Researcher: The target is a putative exodeoxyribonuclease 8 PDDEXK-like domain-containing protein, possibly just one domain of it.

Target sequence: MDLPVVTPENYYSPEMNMAYMGSTQFKAFEKCEAAALAELRGEYTPPTSQAFLVGGYIDAWFSGELPLYQAQHPEIFKRDGTLKAEYVKATEIVARLQADELYSMLMSGKKQVIRTGVIADVPFKVKIDSLLDTNTCNVIANRWPHTAAALGFCDGAIVDQKIMRDTAEVWSEEDHCRLPFVEAYGYDLQGAIYQAIEGHFLPFILAVGTKEDAPDLAALYINDDDLAAKLAEVEDRAPRYQAIKEGKVEPRRCEHCAYCRATKRLTAILDYREMNYLAE

Starting design, a 66-residue minibinder: MEELLAALDEMEEILGPEMEPYHKNNLQNLRQFVRIGLDPEAIAQLMISLAEDVIEDAEARKAAQQ

Here is the predicted structure of the unmutated complex.
């Protein structure tokens, strides 16, 4: 039997997450293989952030699925039936985003498009927020000539919506410097996976909104050279992560994350000066 | 403007039975683009894109039922 069929109903199911690599799952393996595998097996649940739930609310708004989202997430309401403050804020963010012509047009494509494919013999799945066709890209390029660098002469575009606290640079402990948020959060790696799995290497566009007091917004692209470099990294690393999922390779422990701390087993009594301190 | 809005209303009447929620949301965005004066040729292209999405999604639903 070949790989199972991914549908909107089963996309996030444990069965599909085991059968297919997702971009968020790939990034989790990059951070801590042991935690990522434990999560995949249902043995570990990372803390859910309010940012994730607010982003889902806004995605549902643009998809016309808000009543369904509200029914599926009763936790967004206070006991008196009104929205919690975070989701009142989400309504304000959406109002700001919808008022912008370019943002609205970027979000006017085919919604929640599921694609599957293979990178380095590893099955992947993606779910595209807004997939623009050639006609829409041409309309955008004609109305806003300064978008031509991002869109080029393309047969479409992949648009991914990000609702963020802000767009500030992010401190990277690994690189010991501040990075653009695109790099820090791995949106470039996500874009590389999306381009390859969609199959036509379409431009990858981030449609960004913020939760700041006056919501900010941005439309950003990640150029194809940067995405190609990230795809090469995925090709190099995906086979190892697939082997870990299959039980053929033992996962590495990062020793710094909540999962590693919670599952640590002491086997020695150390001189206190020999504690493993993180390098700065 | 009135002619383009009437065309969008006709499109909704013809394709409405096959429209998913996001199609209807995109149609409302198209109405807004008409109201702000987006070029009629651009509106026509966006109408074609939306109609194609509706048709493609309807065919995908039929295929999934088999």
């Amino acid at each position: 039997m070949d790989l199972p069929v991914v549908t909107p109903e089963n996309y996030y199911s444990p069965e599909m997450n085991m059968a297919y690599m997702g971009s968020t799952q790939f990034k989790a393996f990059e951070k801590c293989e042991a935690a990522a595998l434990a999560e995949l097996r249902g043995e570990y649940t990372p803390p859910t952030s309010q940012a994730f739930l607010v982003g889902g609310y806004i995605d549902a708004w643009f998809s016309g699925e808000l009543p369904l989202y509200q029914a599926q997430h009763p936790e967004i309401f206070k006991r008196d039936g009104t929205l919690k403050a975070e989701y009142v804020k989400a309504t304000e963010i959406v109002a700001r985003l919808q008022a912008d012509e370019l943002y609205s047009m970027l979000m006017s494509g085919k919604k929640q498009v599921i694609r599957t494919g293979v990178i380095a013999d590893v099955p992947f799945k993606v779910k595209i927020d807004s997939l623009l066709d050639t006609n829409t890209c041409n309309v955008i390029a004609n109305r806003w000539p300064h978008t031509a660098a991002a869109l080029g002469f393309c047969d479409g575009a992949i648009v991914d919506q990000k609702i963020m606290r802000d767009t500030a640079e992010v401190w990277s402990e690994e690189d010991h410097c501040r990075l653009p948020f695109v790099e820090a959060y791995g949106y470039d790696l996500q874009g590389a996976i999306y381009q390859a799995i969609e199959g036509h290497f379409l431009p990858f566009i981030l449609a960004v909104g913020t939760k700041e007091d006056a919501p900010d917004l941005a439309a950003l692209y990640i150029n194809d050279d940067d995405l190609a470099a990230k795809l090469a990294e995925v090709e190099d690393r995906a086979p190892r992560y697939q082997a870990i999922k299959e039980g053929k390779v033992e996962p590495r422990r990062c020793e710094h994350c909540a999962y590693c701390r919670a599952t640590k087993r002491l086997t020695a009594i150390l001189d206190y000066r020999e504690m493993n301190y993180l390098a700065e | 403007m009135e002619e383009l809005l009437a065309a969008l209303d006709e499109m909704e009447e013809i394709l409405g039975p096959e429209m998913e929620p996001y199609h209807k949301n995109n149609l409302q965005n198209l109405r807004q683009f008409v109201r702000i004066g987006l070029d009629p040729e651009a509106i026509a292209q966006l109408m074609i894109s939306l109609a194609e999405d509706v048709i493609e999604d309807a065919e995908a639903r039929k295929a999934a039922q088999q």

How does the binder sit?

Modeller: All structures and binding effects here are model predictions, not experimental findings. The binder uses its second and third helices. On helix 2, P21 and Y22 lie against the target's loop at G64 and its neighbour S63, N26 hydrogen-bonds near target S108, and F33 and I36 meet the target helix bearing E101, S104 and M105. Helix 3 runs along target N135, T136 and V139, and its E56 and D57 form salt bridges with target K110.

Researcher: What does Y22S+D53F+E56K do to the binder?

Modeller: Y22 rests against target S63, K110 and K111, D53 grazes G109 and K110, and E56 pairs with K110. Predicted affinity falls sharply, and the mutant has no reliable placement. Losing the aromatic ring and putting a positive charge beside K110 are both plausible causes, but their effects can't be separated.

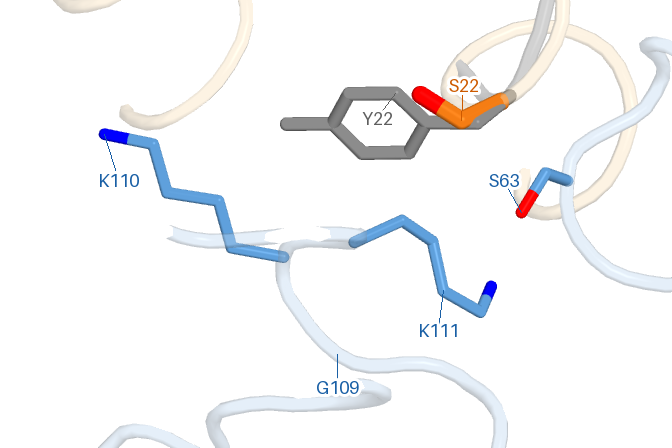
Y22S, overlaid on the earlier pose near target S63, K110 and K111, with the old side chain gray, the new one orange and target residues blue. Each close-up shows one of several predicted models, with close polar atoms joined by dashes; only those that persist from model to model count as bonds in the text.

Researcher: And P21E+F33I+E52I?

Modeller: P21 touches target G64, F33 covers S104 and M105, and E52 sits near the like-charged D133. The predicted effect is strongly negative, with no trustworthy pose. Any relief of repulsion at 52 may be outweighed by losing the proline contact or the broad ring at 33.

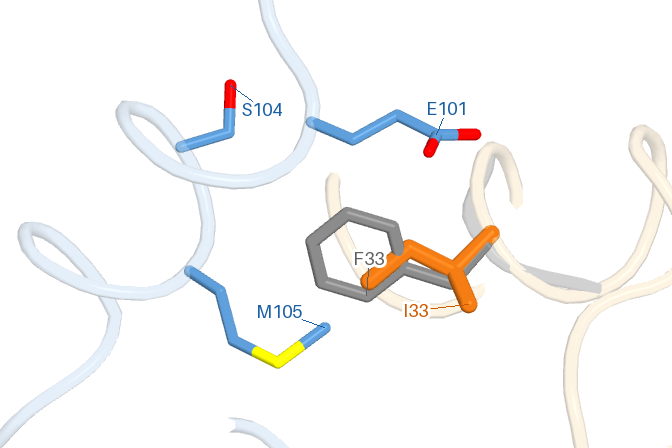
F33I, overlaid on the earlier pose beside target E101, S104 and M105.

Researcher: How about A42L+Q45R+D53E?

Modeller: A42 meets target V139, Q45 hydrogen-bonds to N135, and D53 lies at the edge of G109 and K110. This mutant is far less likely to bind, by the model, which can't settle on a docking position. All the replacements are larger, so crowding along helix 3 is one possibility.

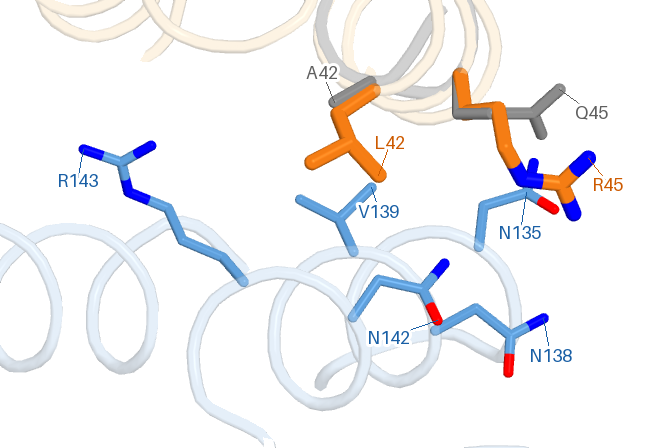
A42L+Q45R, overlaid on the earlier pose near target N135, V139 and R143.

Researcher: What happens with Q45M+S49Y?

Modeller: Q45 and S49 hydrogen-bond to target N135 and D133, respectively. The pair is computed to be highly unfavorable, and the binder's position becomes uncertain. Methionine can't replace the amide's hydrogen bonding, and tyrosine may not fit where serine does, though neither is tested alone.

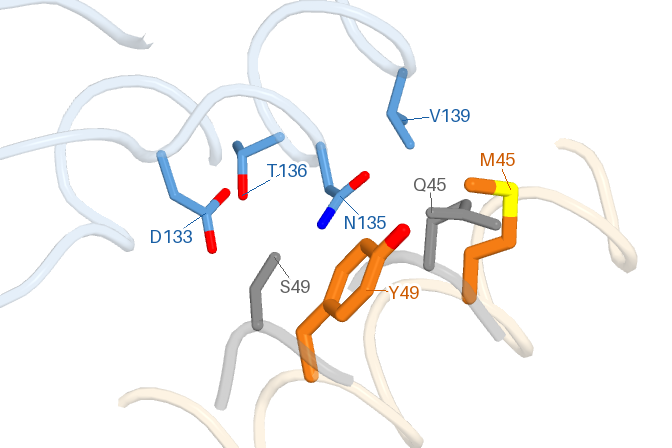
Q45M+S49Y with target D133, N135, T136 and V139.

Researcher: What about I36N?

Modeller: I36 leans against target E101. The mutation is predicted to be beneficial, and this mutant becomes the running best. N36 has no lasting target contact, but binder N29 gains a hydrogen bond to Q98 and F33 reaches E101, while N26 gives up its bonds to G109 and K111. Removing a branched hydrophobic group beside the glutamate may let helix 2 settle differently.

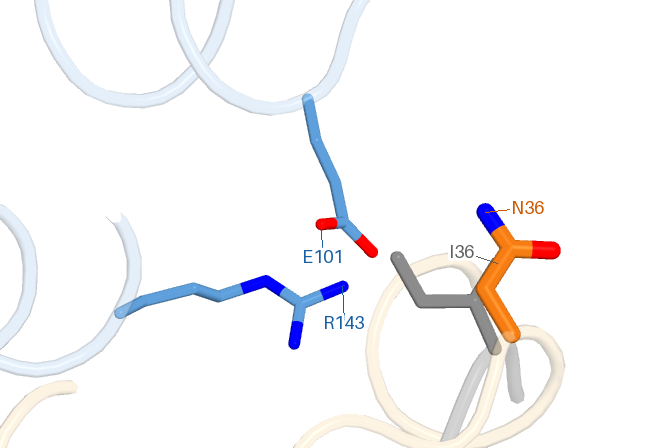
I36N near target E101 and R143.

Researcher: With N36 in place, what does F33W+L38M do?

Modeller: F33 now spans target E101, S104 and M105, and L38, in the binder's loop, touches M105 and R143. Predicted affinity rises, so both mutations join the running best. W33 keeps the same partners, and M38 adds E101 to its own. A broader ring and a flexible methionine may cover this patch more fully, but neither can take the credit alone.

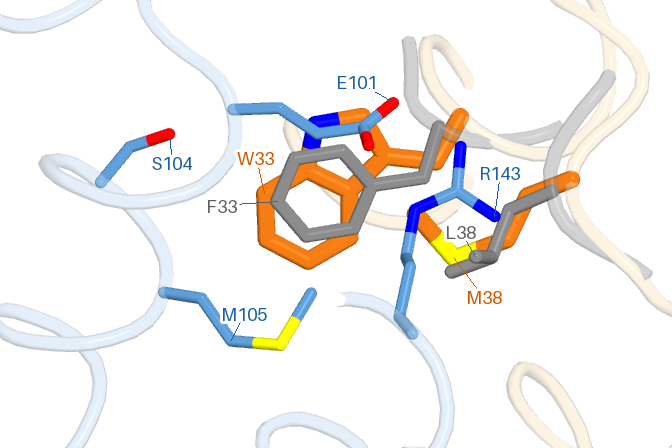
F33W+L38M with target E101, S104, M105 and R143.

Researcher: And Q32R+A42N+D53N on top of that?

Modeller: Q32 has no persistent partner, A42 touches target V139, and D53 now lies against K110, close to the negative D133. The combination is computed to be favorable and becomes the running best. R32 hydrogen-bonds to the backbone of target Q98 and A99. N42 stays on V139, and N53 stays on K110 without the repulsion from D133, although M38 leaves M105. Arginine's reach and the removal of a charge could both contribute.

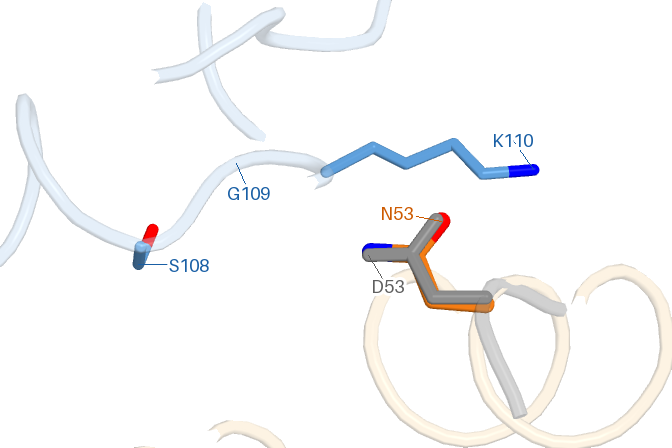
D53N beside target S108, G109 and K110.

Researcher: What does D39E change?

Modeller: D39, in the binder's loop, makes no regular contact with the target. The mutation is predicted to be neutral, so it isn't kept. The longer E39 does form a salt bridge with target R143. An exposed ion pair may gain little over leaving both charges in water.

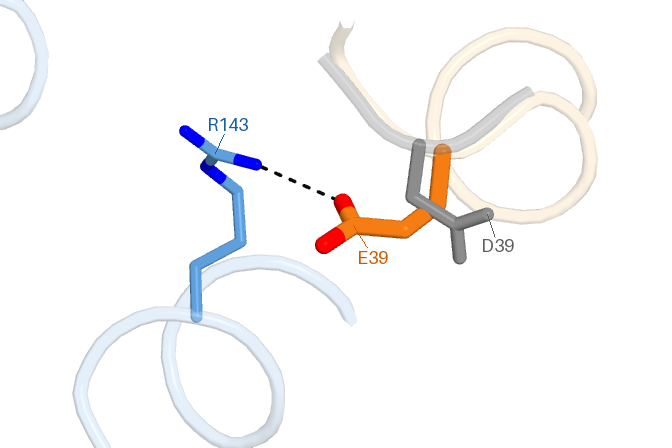
D39E beside target R143.

Researcher: And I14V?

Modeller: I14 is on helix 1 and has no target partner. Predicted affinity hardly moves, and the running best stands. V14 is also out of contact, so trimming a methyl group here probably leaves the binding face alone.

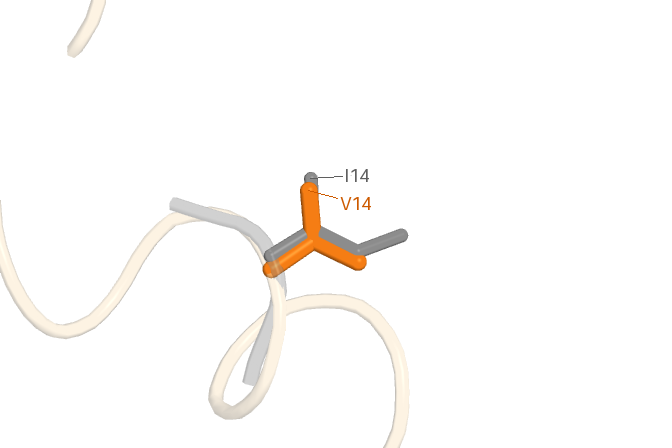
I14V, with no target residue close enough to be drawn.

Researcher: What about Y22R?

Modeller: Y22 still lies against target S63, K110 and K111. The mutation is predicted to be severely deleterious and is discarded. R22 keeps S63 and K111 but loses K110, and binder S49 loses a hydrogen bond it has been making to T136. Tyrosine's flat ring probably suits the hydrocarbon stems of the lysines, whereas arginine brings positive charge to a positive site.

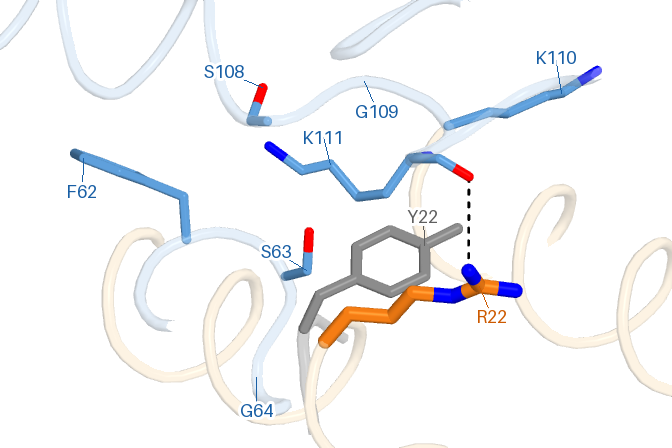
Y22R with target S63, G64, K110 and K111.

Researcher: How does Y22V+N42Q fare?

Modeller: Y22 has those same partners, and N42 rests on target V139. By the model, the mutant is much less likely to bind, so it is set aside. V22 makes a backbone hydrogen bond with S63 but misses K110, and the bond from binder S49 to T136 goes again. New hydrogen bonds from Q42 to target R143 and from N25 to target F62 don't compensate. Valine is uncharged, which suggests that losing the ring matters in itself, though Q42 may share the blame.

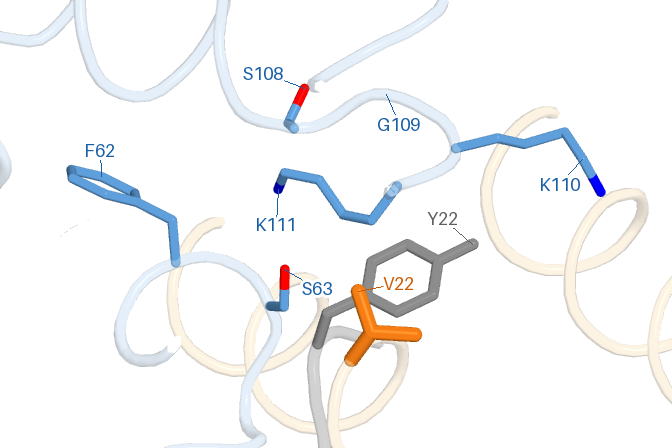
Y22V with target F62, S63, K110 and K111.

Researcher: And N25Y+N53L?

Modeller: N25 touches target W61 and hydrogen-bonds to Q98, while N53 lies against K110. The predicted effect is roughly nil, and neither mutation is carried forward. Y25 keeps those interactions and also rests against Q98, and L53 keeps K110. Binder E56 presses closer to K110, but N29 loses its bond to Q98. Both positions may tolerate larger side chains, or gains and losses may cancel.

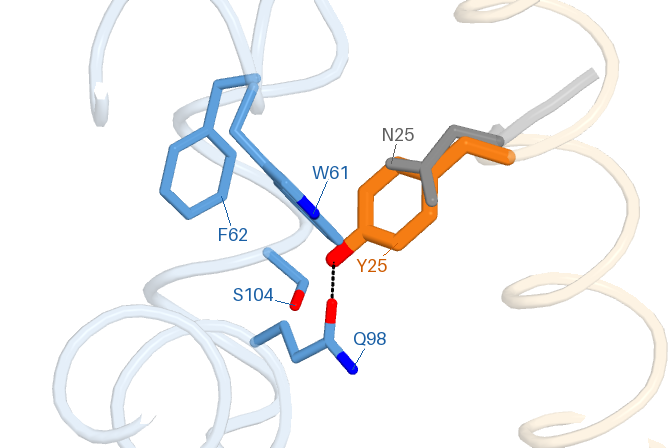
N25Y with target W61, F62, Q98 and S104.

Researcher: What does N29E+N42V+D57Y do?

Modeller: N29 hydrogen-bonds to target Q98, N42 meets V139, and D57 has a salt bridge with K110. Predicted affinity falls steeply, leaving the running best unchanged. E29 still bonds to Q98, but V42 and Y57 only brush the target, and the salt bridge is gone. Binder W33 loses E101 and L46 loses T136, while Q45 and S49 gain hydrogen bonds to N135. The binder seems to shift, and no single mutation can be held responsible.

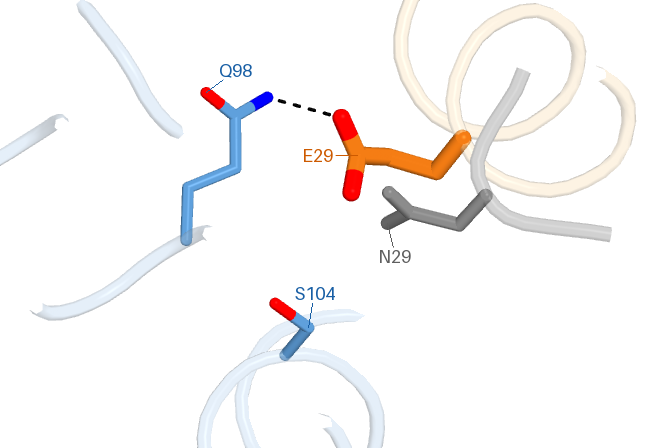
N29E near target Q98 and S104.

Researcher: How about Q65A?

Modeller: Q65 sits at the far end of helix 3, free of the target. The change is computed to make little difference and isn't adopted. A65 makes no contact either, so this side chain probably has little role in binding.

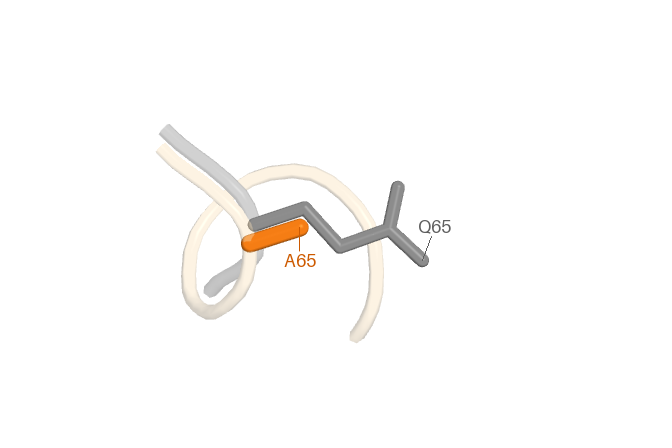
Q65A, with no target residue near enough to appear.

Researcher: And L46Y?

Modeller: L46 nestles among target M105, T136 and V139. The mutation is computed to be very unfavorable, so leucine stays. Y46 leaves those partners to touch and hydrogen-bond with S108. Binder N29 also loses its bond to Q98, and M38 trades R143 for M105. The largely hydrophobic patch probably fits leucine but can't accommodate a long, rigid ring.

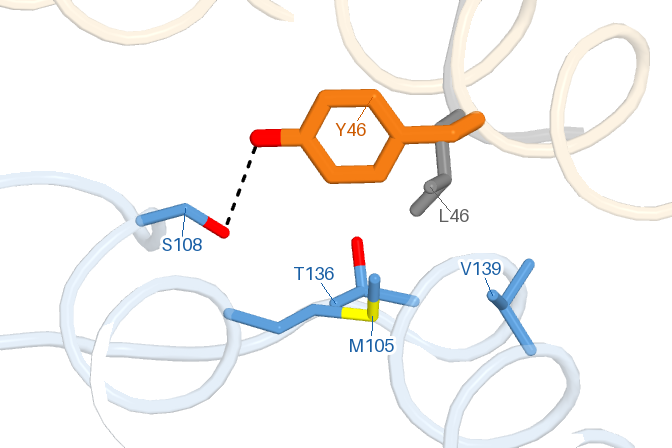
L46Y with target M105, S108, T136 and V139.

Researcher: What happens with N29Q?

Modeller: N29 supplies a hydrogen bond to target Q98. The predicted effect is negative, and the mutant is passed over. Q29 only skims Q98 and S104, and binder M38 again moves from R143 to M105. The extra methylene may misplace the amide. Length alone isn't the explanation, since the similarly long E29 keeps the bond in its mutant.

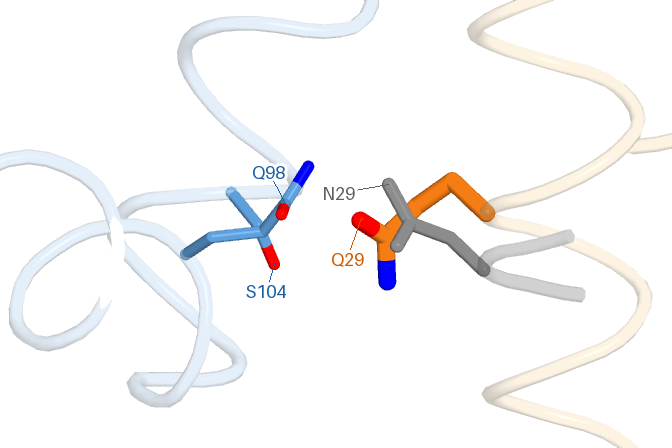
N29Q near target Q98 and S104.

Researcher: And D57Y by itself?

Modeller: D57 pairs with the positive charge of target K110. The mutation is predicted to be deleterious, so aspartate remains. Y57 finds no stable partner, and binder S49 loses its bond to T136. The lost salt bridge is the likely cause. The drop is smaller than for N29E+N42V+D57Y, suggesting that the other mutations add to that loss.

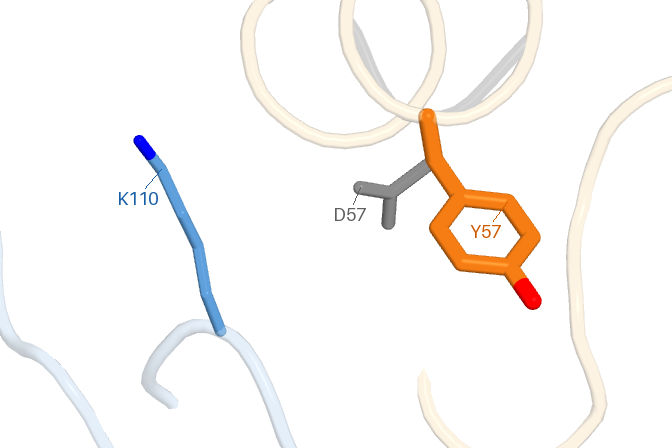
D57Y beside target K110.

Researcher: Which design comes out best overall?

Modeller: The one carrying Q32R+F33W+I36N+L38M+A42N+D53N. Its predicted binding is far better than the starting design's, and its interface is modelled with confidence.

Final sequence: MEELLAALDEMEEILGPEMEPYHKNNLQNLRRWVRNGMDPENIAQLMISLAENVIEDAEARKAAQQ

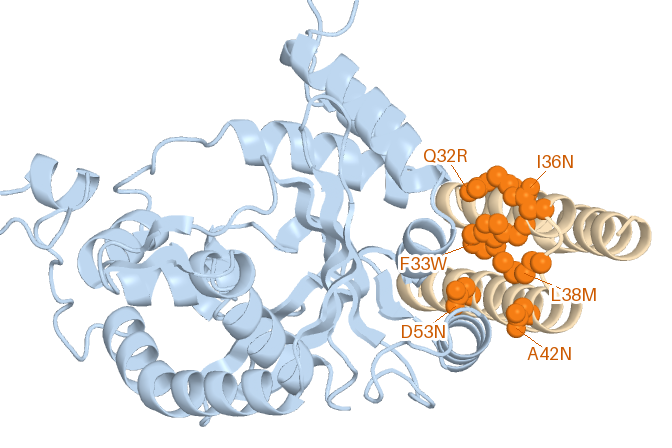
The whole final complex, with the target pale blue, the binder pale orange and side chains that differ from the start as orange spheres.

Researcher: So what does this target want from a binder?

Modeller: The predictions favor tyrosine at binder position 22 against target S63, K110 and K111, leucine at 46 among M105, T136 and V139, and an acid at 57 facing K110. They also favor asparagine at 29 for bonding to Q98, and asparagine over isoleucine at 36. Those preferences have support from single mutations.

With evidence only from combinations, they favor tryptophan at 33 and methionine at 38 around target E101, arginine at 32 reaching the backbone of Q98 and A99, asparagine at 42, and an uncharged residue at 53. Keeping polar Q45 and S49 near N135 and D133, and acidic E56 near K110, is the cautious choice.

The predictions argue against replacing the ring at 22, putting a bulky aromatic at 46, or removing the charge at 57. Conservative or peripheral changes at 14, 39 and 65 offer little, and a new hydrogen bond or salt bridge doesn't by itself mean better predicted binding.